The target is a metal-binding protein from Bacillota.

Target sequence: MWHYKRKNTGERKMDFIEEAKKLGFSDAAVMKTDKLVFVPEYRVFCEENACGNYDKNPACPPESGTVEEMKERALGYENTLVLQTTQDRLMDYRKAKLAHNKLTEQFAEKMKECGKTDLLIMSAGPYKHNSCMSAYCVDAQKMADAVGMQCWTNDGKFRYFSQILFRE

Starting nanobody, numbered sequentially along the chain: EVQLVESGGGLVQAGGSLRLFCAASGFTVSNSSMAWLRQAPGKRREWVALITTGGTTRYAKSVKDRFTISRDNAKNTVSLQMNSLKPEDTAIYFCAKLDREFQHNTISWGQGTQVTVSS

Structure prediction before any mutation:
């Protein structure tokens, strides 16, 4: 298991992975941000506007930036906390997405209380002022593979991801 | 009760063609982004083609210009026309229903249909 916090720092210690699971995430892991894979071709999902936010929400394209601009923004943060919730397929997926984003917001506040005050959040769909993982064109399957999580499965479950990017 | 049933696979010589079909029930295919994925022996599943709710299509580089995804809303089906097949296209092909955001592919797919391309 990969832990963020070094034991010999002078800051208040927090095991982000264990604390995220206590808060309600089904899985959590830390990876280096430069191991994320960005796929420009995925911008088509935003341009299709299935969620209704394209060219209307400042957190979404085109106002949020080009794929290249958003990738550079993300790469300004050395570490990525990957957060996952897992839900039964029978649940309303919009409620599940909202619940995931509320947990992510809550955990970001806990990280700020421990001194991590400069954070970048990639939410599950746009949420408040946060751009979603899809707007960054992050390859969720390759991200999940890198941290040993499941993304595409046949088990009938609904999984949402968010990321909290942070500096050393 | 989303169900997806793939068919149309088989054995074909290199350079040949196949058309795969995906029959969907429990949802309307035009209301979801749909994809074809494949899994070759010993490899992870990879996306091959996708079609958005608005009809925009995208393809993996390895199959671009050889494969065509299409949708028949009246029959509630998605198909994959595969031309100029190569031995490297050998895989189990899966039809997938995607979340509105492609990266959250938490929706089911069928049992798959085997495509085998001999040299």
């Amino acid at each position: 298991m990969w832990h963020y916090k070094r034991k010999n720092t002078g800051e208040r210690k927090m095991d982000f992975i264990e604390e995220a699971k206590k808060l309600g995430f089904s899985d959590a892991a830390v990876m280096k941000t430069d191991k994320l894979v960005f796929v420009p071709e995925y911008r088509v999902f935003c341009e299709e506007n299935a969620c209704g936010n394209y060219d209307k929400n400042p957190a979404c394209p085109p106002e949020s930036g080009t794929v290249e601009e958003m990738k550079e923004r993300a790469l300004g943060y050395e570490n990525t906390l990957v957060l996952q919730t897992t839900q039964d397929r029978l649940m309303d997926y919009r409620k599940a997405k909202l619940a995931h984003n509320k947990l992510t917001e809550q955990f970001a506040e806990k990280m700020k209380e421990c001194g991590k005050t400069d954070l970048l959040i990639m939410s599950a769909g746009p949420y408040k002022h946060n751009s979603c993982m899809s707007a960054y064109c992050v390859d969720a399957q390759k991200m999940a593979d890198a941290v040993g999580m499941q993304c595409w499965t046949n088990d009938g479950k609904f999984r949402y991801f968010s990321q909290i990017l942070f500096r050393e | 009760e989303v169900q997806l049933v793939e068919s149309g696979g088989g054995l074909v010589q290199a350079g040949g063609s196949l058309r795969l079909f995906c029959a969907a029930s429990g949802f309307t295919v035009s209301n979801s982004s749909m994809a074809w994925l494949r899994q070759a022996p010993g490899k992870r599943r990879e996306w091959v083609a996708l079609i958005t709710t608005g009809g925009t299509t995208r393809y993996a580089k390895s199959v671009k210009d050889r494969f065509t995804i299409s949708r028949d809303n009246a029959k509630n089906t998605v198909s994959l026309q595969m031309n100029s097949l190569k031995p490297e296209d050998t895989a189990i092909y899966f039809c997938a229903k995607l979340d509105r955001e492609f990266q959250h592919n938490t929706i089911s797919w069928g049992q798959g249909t085997q495509v085998t391309v001999s040299s």

All structures and binding outcomes here are computed predictions, not measurements.

Problem: What does L50D, in the binder's CDR2, do?

Solution: The predicted effect is negative. Leucine rests against target F45, whereas the aspartate variant has no reliable pose. A charge probably suits this aromatic surface poorly. The starting design remains the incumbent, the best so far.

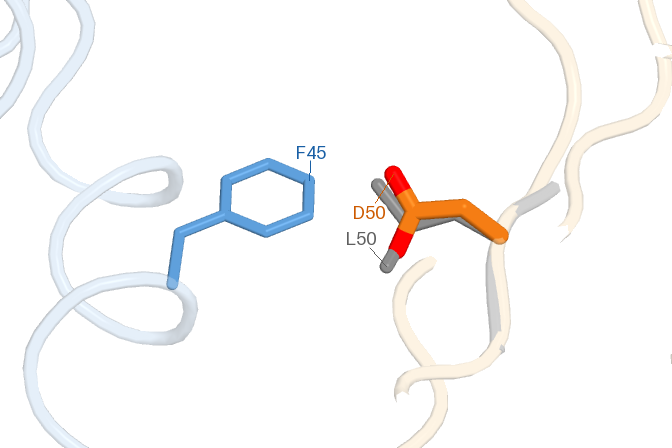
L50D laid onto the earlier pose near target F45, with the old side chain gray, the new orange and target residues blue. Dashes in these pictures mark polar contacts in a single prediction; the discussion ignores those that don't recur across predictions.

Problem: How does S108A, in CDR3, fare?

Solution: The calculation is indifferent, so S108 stays. Serine only grazes target R89, and alanine makes no lasting contact. As the pose shifts, gains such as a salt bridge from binder D99 to target K97 may offset binder T106 leaving target F158.

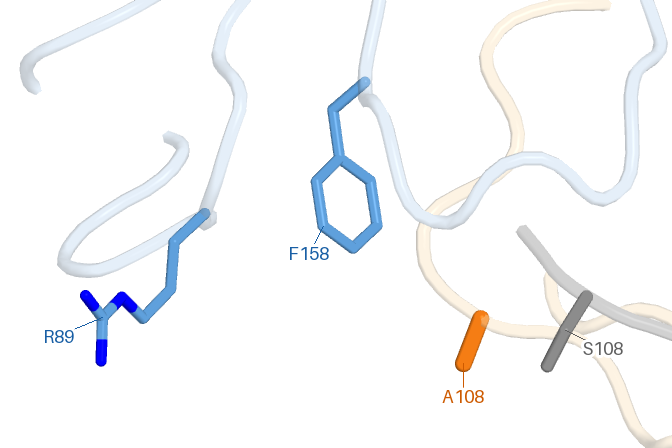
S108A with target R89 and F158.

Problem: What follows from L50V, in CDR2?

Solution: By the model, this variant is less likely to bind, and it cannot be placed with confidence. Valine is hydrophobic but shorter than leucine, so it may fail to reach target F45.

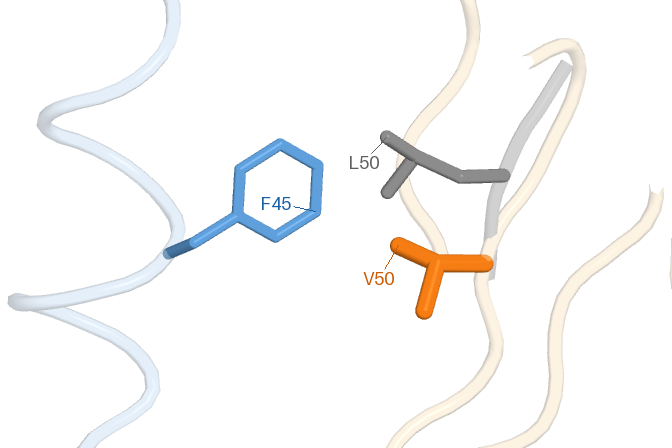
L50V beside target F45.

Problem: This step combines T52K in CDR2 with H104V and S108E in CDR3. What happens?

Solution: The calculation disfavors the set. In the incumbent, T52 meets target V44, F45 and E48, H104 meets target A124 and Y160, and S108 brushes target R89. The variant's pose is uncertain, and no single mutation can be blamed.

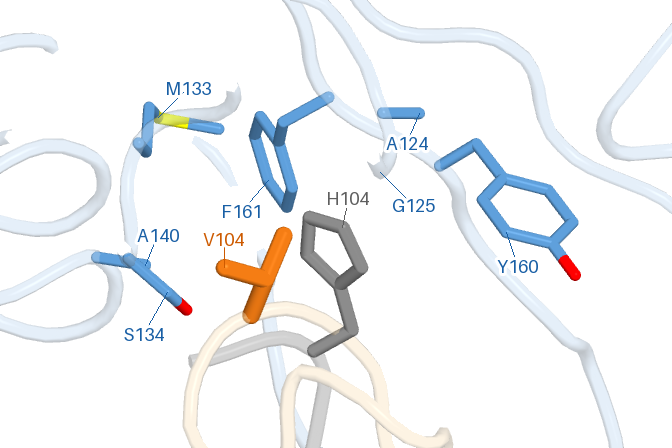
H104V among target residues including A124, M133 and Y160.

Problem: How do E101D, Q103P and N105Q act together in CDR3?

Solution: Their predicted effect is positive, and all three enter the incumbent. D101 keeps the salt bridge to target K97 and adds contact with P126. P103 trades target Y42, M133, S134 and V138 for F45. Where N105 skimmed target C151 and W152, Q105 lies against F158 and Y160 and hydrogen-bonds to the R159 backbone.

Binder D99 also gains target Y93 and K97, although binder F102 leaves target Y42 and F45. Glutamine's reach and proline's rigidity may help seat the loop, but the credit belongs to the group.

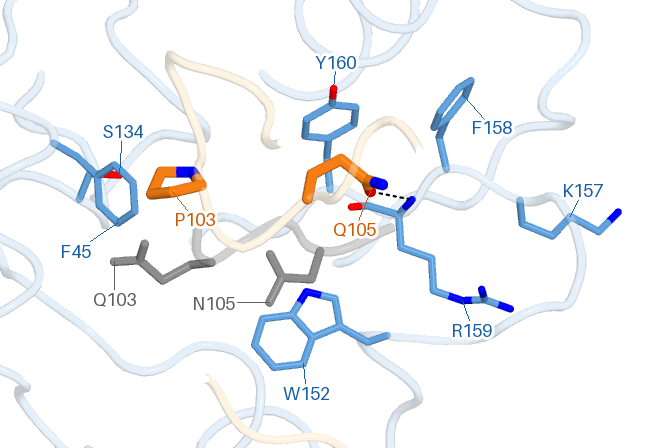
N105Q and Q103P with target residues including F45, F158, R159 and Y160.

Problem: What comes of T53S in CDR2 with Q105P and T106G in CDR3?

Solution: Binding becomes less likely, by the model. Position 53 loses a faint touch on target E48. P105 meets target W152 instead of F158, R159 and Y160, while G106 gives up W152 and only brushes F158. Losing glutamine's hydrogen bond may contribute, though this step does not isolate it.

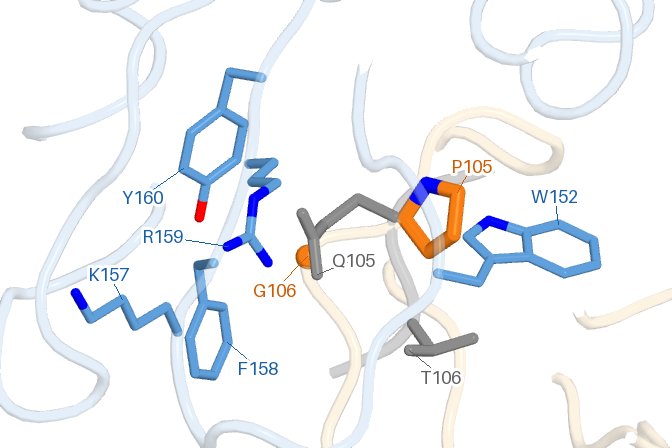
Q105P and T106G near target W152, F158, R159 and Y160.

Problem: How do L50M and Y59L in CDR2, plus T106Y in CDR3, compare with the incumbent?

Solution: The predicted effect is neutral, and none is kept. M50 still meets target F45, Y106 still meets target W152, and position 59 has no stable contact either way. Binder L37 loses target W152. Methionine, long and nonpolar, seems able to stand in for leucine.

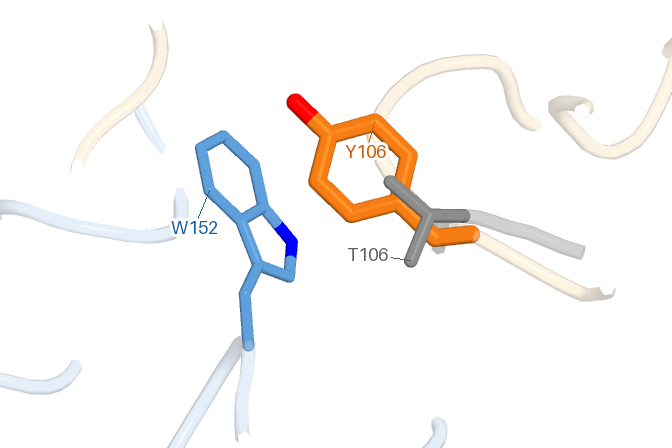
T106Y beside target W152.

Problem: What is the effect of Q105D, in CDR3?

Solution: It is neither favored nor disfavored by the calculation, so Q105 stays. Aspartate leaves the target's F158 to Y160 strand for a salt bridge with K97. In the shifted pose, binder D99 loses its own bridge to that lysine, while binder H104 gains target M133 and S134. The exchanges appear to cancel.

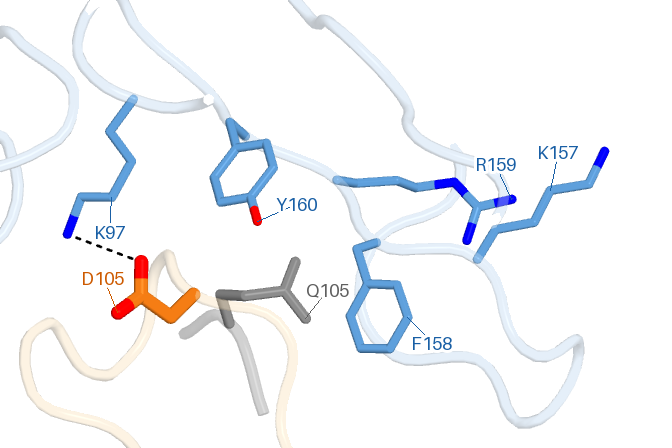
Q105D with target K97 and the K157 to Y160 stretch.

Problem: How does the design respond to P103D, in CDR3?

Solution: The predicted effect is strongly negative. Proline sits against target F45, and the variant finds no dependable pose. Aspartate plausibly both loosens the loop and brings charge to a nonpolar patch.

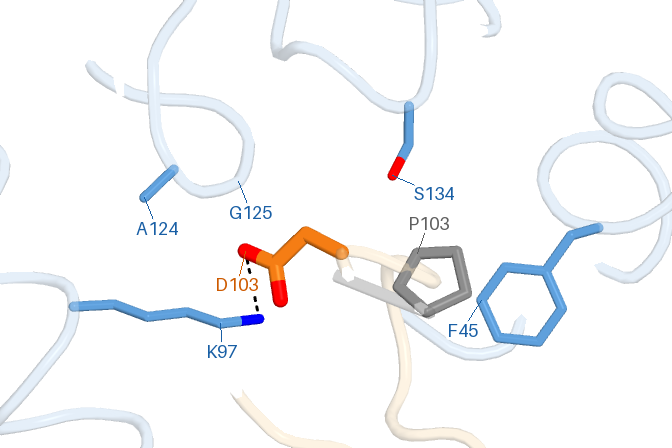
P103D with target residues including F45, K97 and S134.

Problem: What does D101H, also in CDR3, do?

Solution: It is disfavored by the calculation. Histidine touches target C51 rather than P126, and the salt bridge to K97 becomes a hydrogen bond. The pose moves, and binder F102 loses target A124 and Y160. An acid seems the better partner for the lysine.

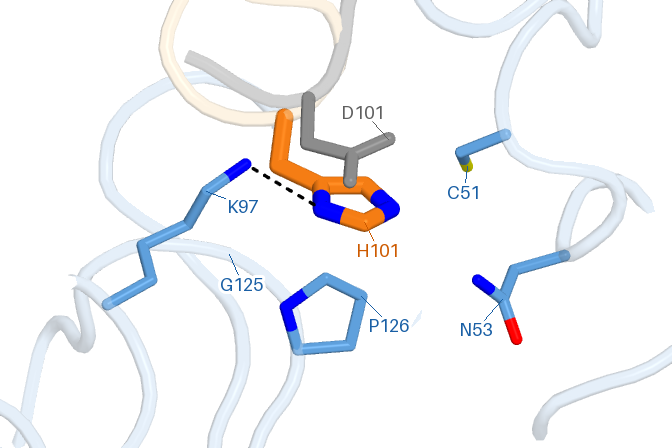
D101H near target C51, K97 and P126.

Problem: And D101K, at the same position?

Solution: The model makes this variant far less likely to bind and gives it no trustworthy pose. Replacing the acid that pairs with target K97 by another lysine probably turns attraction into repulsion.

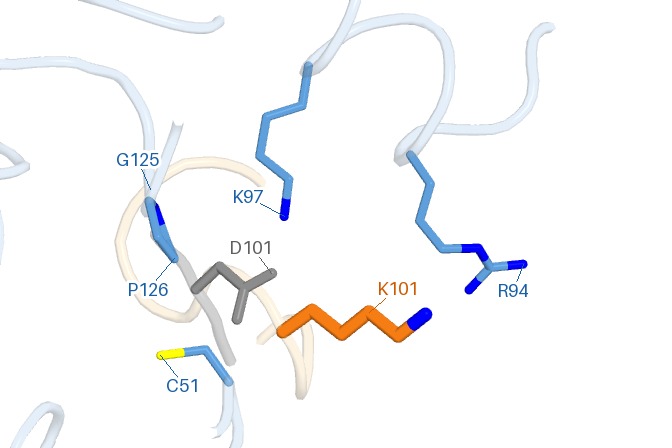
D101K laid onto the earlier pose near target R94, K97 and P126.

Problem: How does H104D, in CDR3, turn out?

Solution: Its predicted effect is negative. The incumbent's histidine contacts target Y42 and A140 and hydrogen-bonds to the V138 and A140 backbone. The variant cannot be placed reliably, perhaps because a carboxylate is costly to bury there.

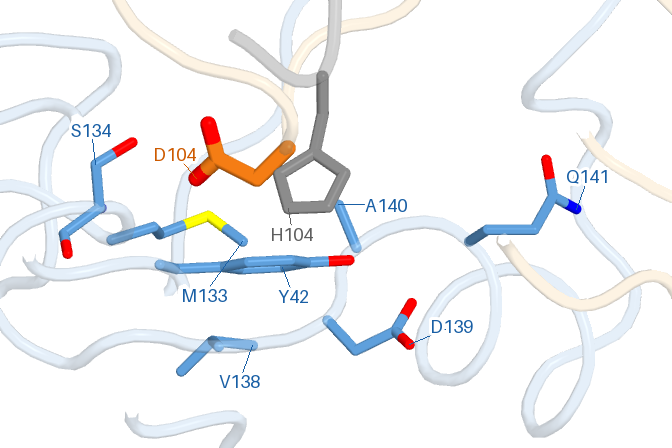
H104D with target residues including Y42, V138 and A140.

Problem: What about H104T?

Solution: The calculation favors it, and it joins the incumbent. Threonine gives up histidine's backbone hydrogen bonds and nestles against target M133 and A140. The pose shifts, bringing binder framework W47 onto target V39 and into a hydrogen bond with Y42, although binder D99 loses target Y93 and K97. A small, uncharged polar side chain may permit this reseating.

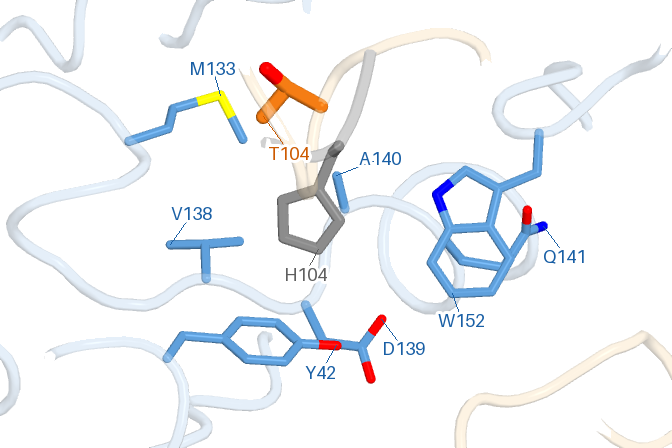
H104T with target residues including Y42, M133 and A140.

Problem: What results from L50H, in CDR2?

Solution: This mutation is heavily disfavored by the calculation. Leucine now touches target Y42 and F45, whereas histidine touches V44 and F45, and binder W47 loses target V39 and Y42. The polar ring seems to disturb the neighboring packing even though it reaches F45.

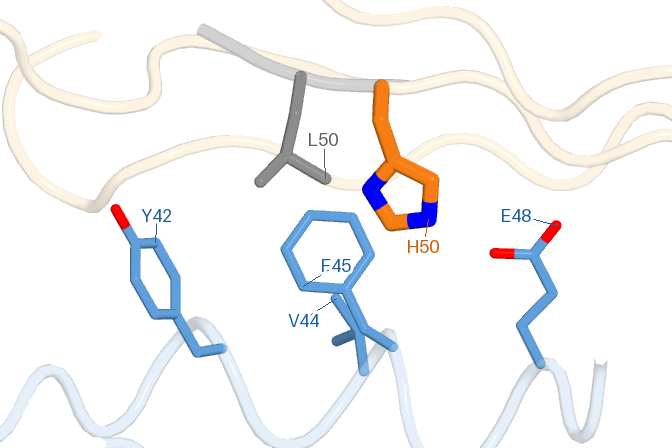
L50H with target Y42, V44, F45 and E48.

Problem: How does Q105P, in CDR3, fare alone?

Solution: Binding is much less likely, by the model. Glutamine leans on target Y160 in the incumbent, and the proline variant has no convincing pose. Since aspartate was tolerated earlier, proline's backbone constraint may matter more than the lost contact.

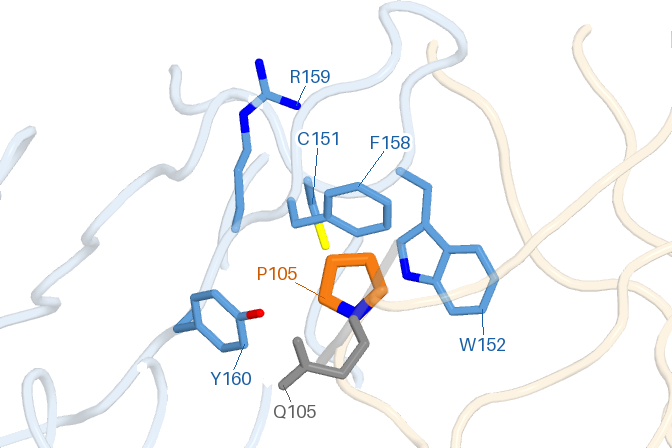
Q105P near target W152, F158 and Y160.

Problem: What does T106A, in CDR3, do?

Solution: The predicted effect is strongly positive, and the mutation is kept. Threonine hydrogen-bonds to the backbone of target K157, while alanine settles against W152. In the shifted pose, binder R45 gains target W152 and binder D99 regains target Y93 and K97, though binder G54 loses target E48 and binder F102 loses target Y42 and F45. Releasing the hydrogen bond may let the loop find a better overall fit.

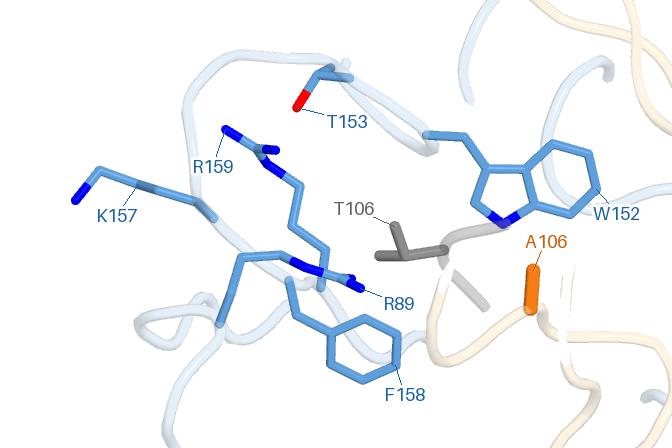
T106A with target residues including W152, K157 and F158.

The best design carries E101D, Q103P, H104T, N105Q and T106A. It has a confidently modelled interface and is predicted to be far more likely to bind than the start.

Final sequence: EVQLVESGGGLVQAGGSLRLFCAASGFTVSNSSMAWLRQAPGKRREWVALITTGGTTRYAKSVKDRFTISRDNAKNTVSLQMNSLKPEDTAIYFCAKLDRDFPTQAISWGQGTQVTVSS

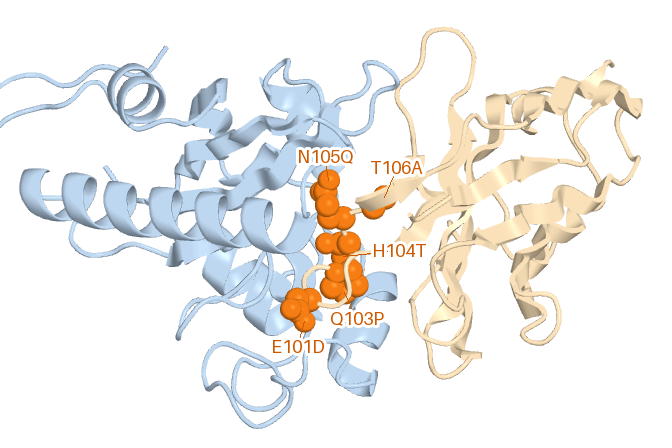
The final complex, with the target pale blue, the binder pale orange and side chains that differ from the start as orange spheres.

The predictions favor a binder that covers two aromatic regions of the target and offers acids to its K97. At target Y42 and F45, they favor binder W47, a nonpolar side chain with leucine's reach at 50, proline at 103 and a small polar threonine at 104. At target W152, F158 and Y160, they favor glutamine at 105, with aspartate tolerated, and alanine at 106, supported by binder F102, I107 and framework L37, R45 and W109. Binder D99 and D101 pair with target K97, while binder T52 hydrogen-bonds to target E48 and binder R44 pairs with target D145.

The predictions argue against short or polar residues at 50, histidine or lysine at 101, aspartate at 103 or 104, and proline at 105.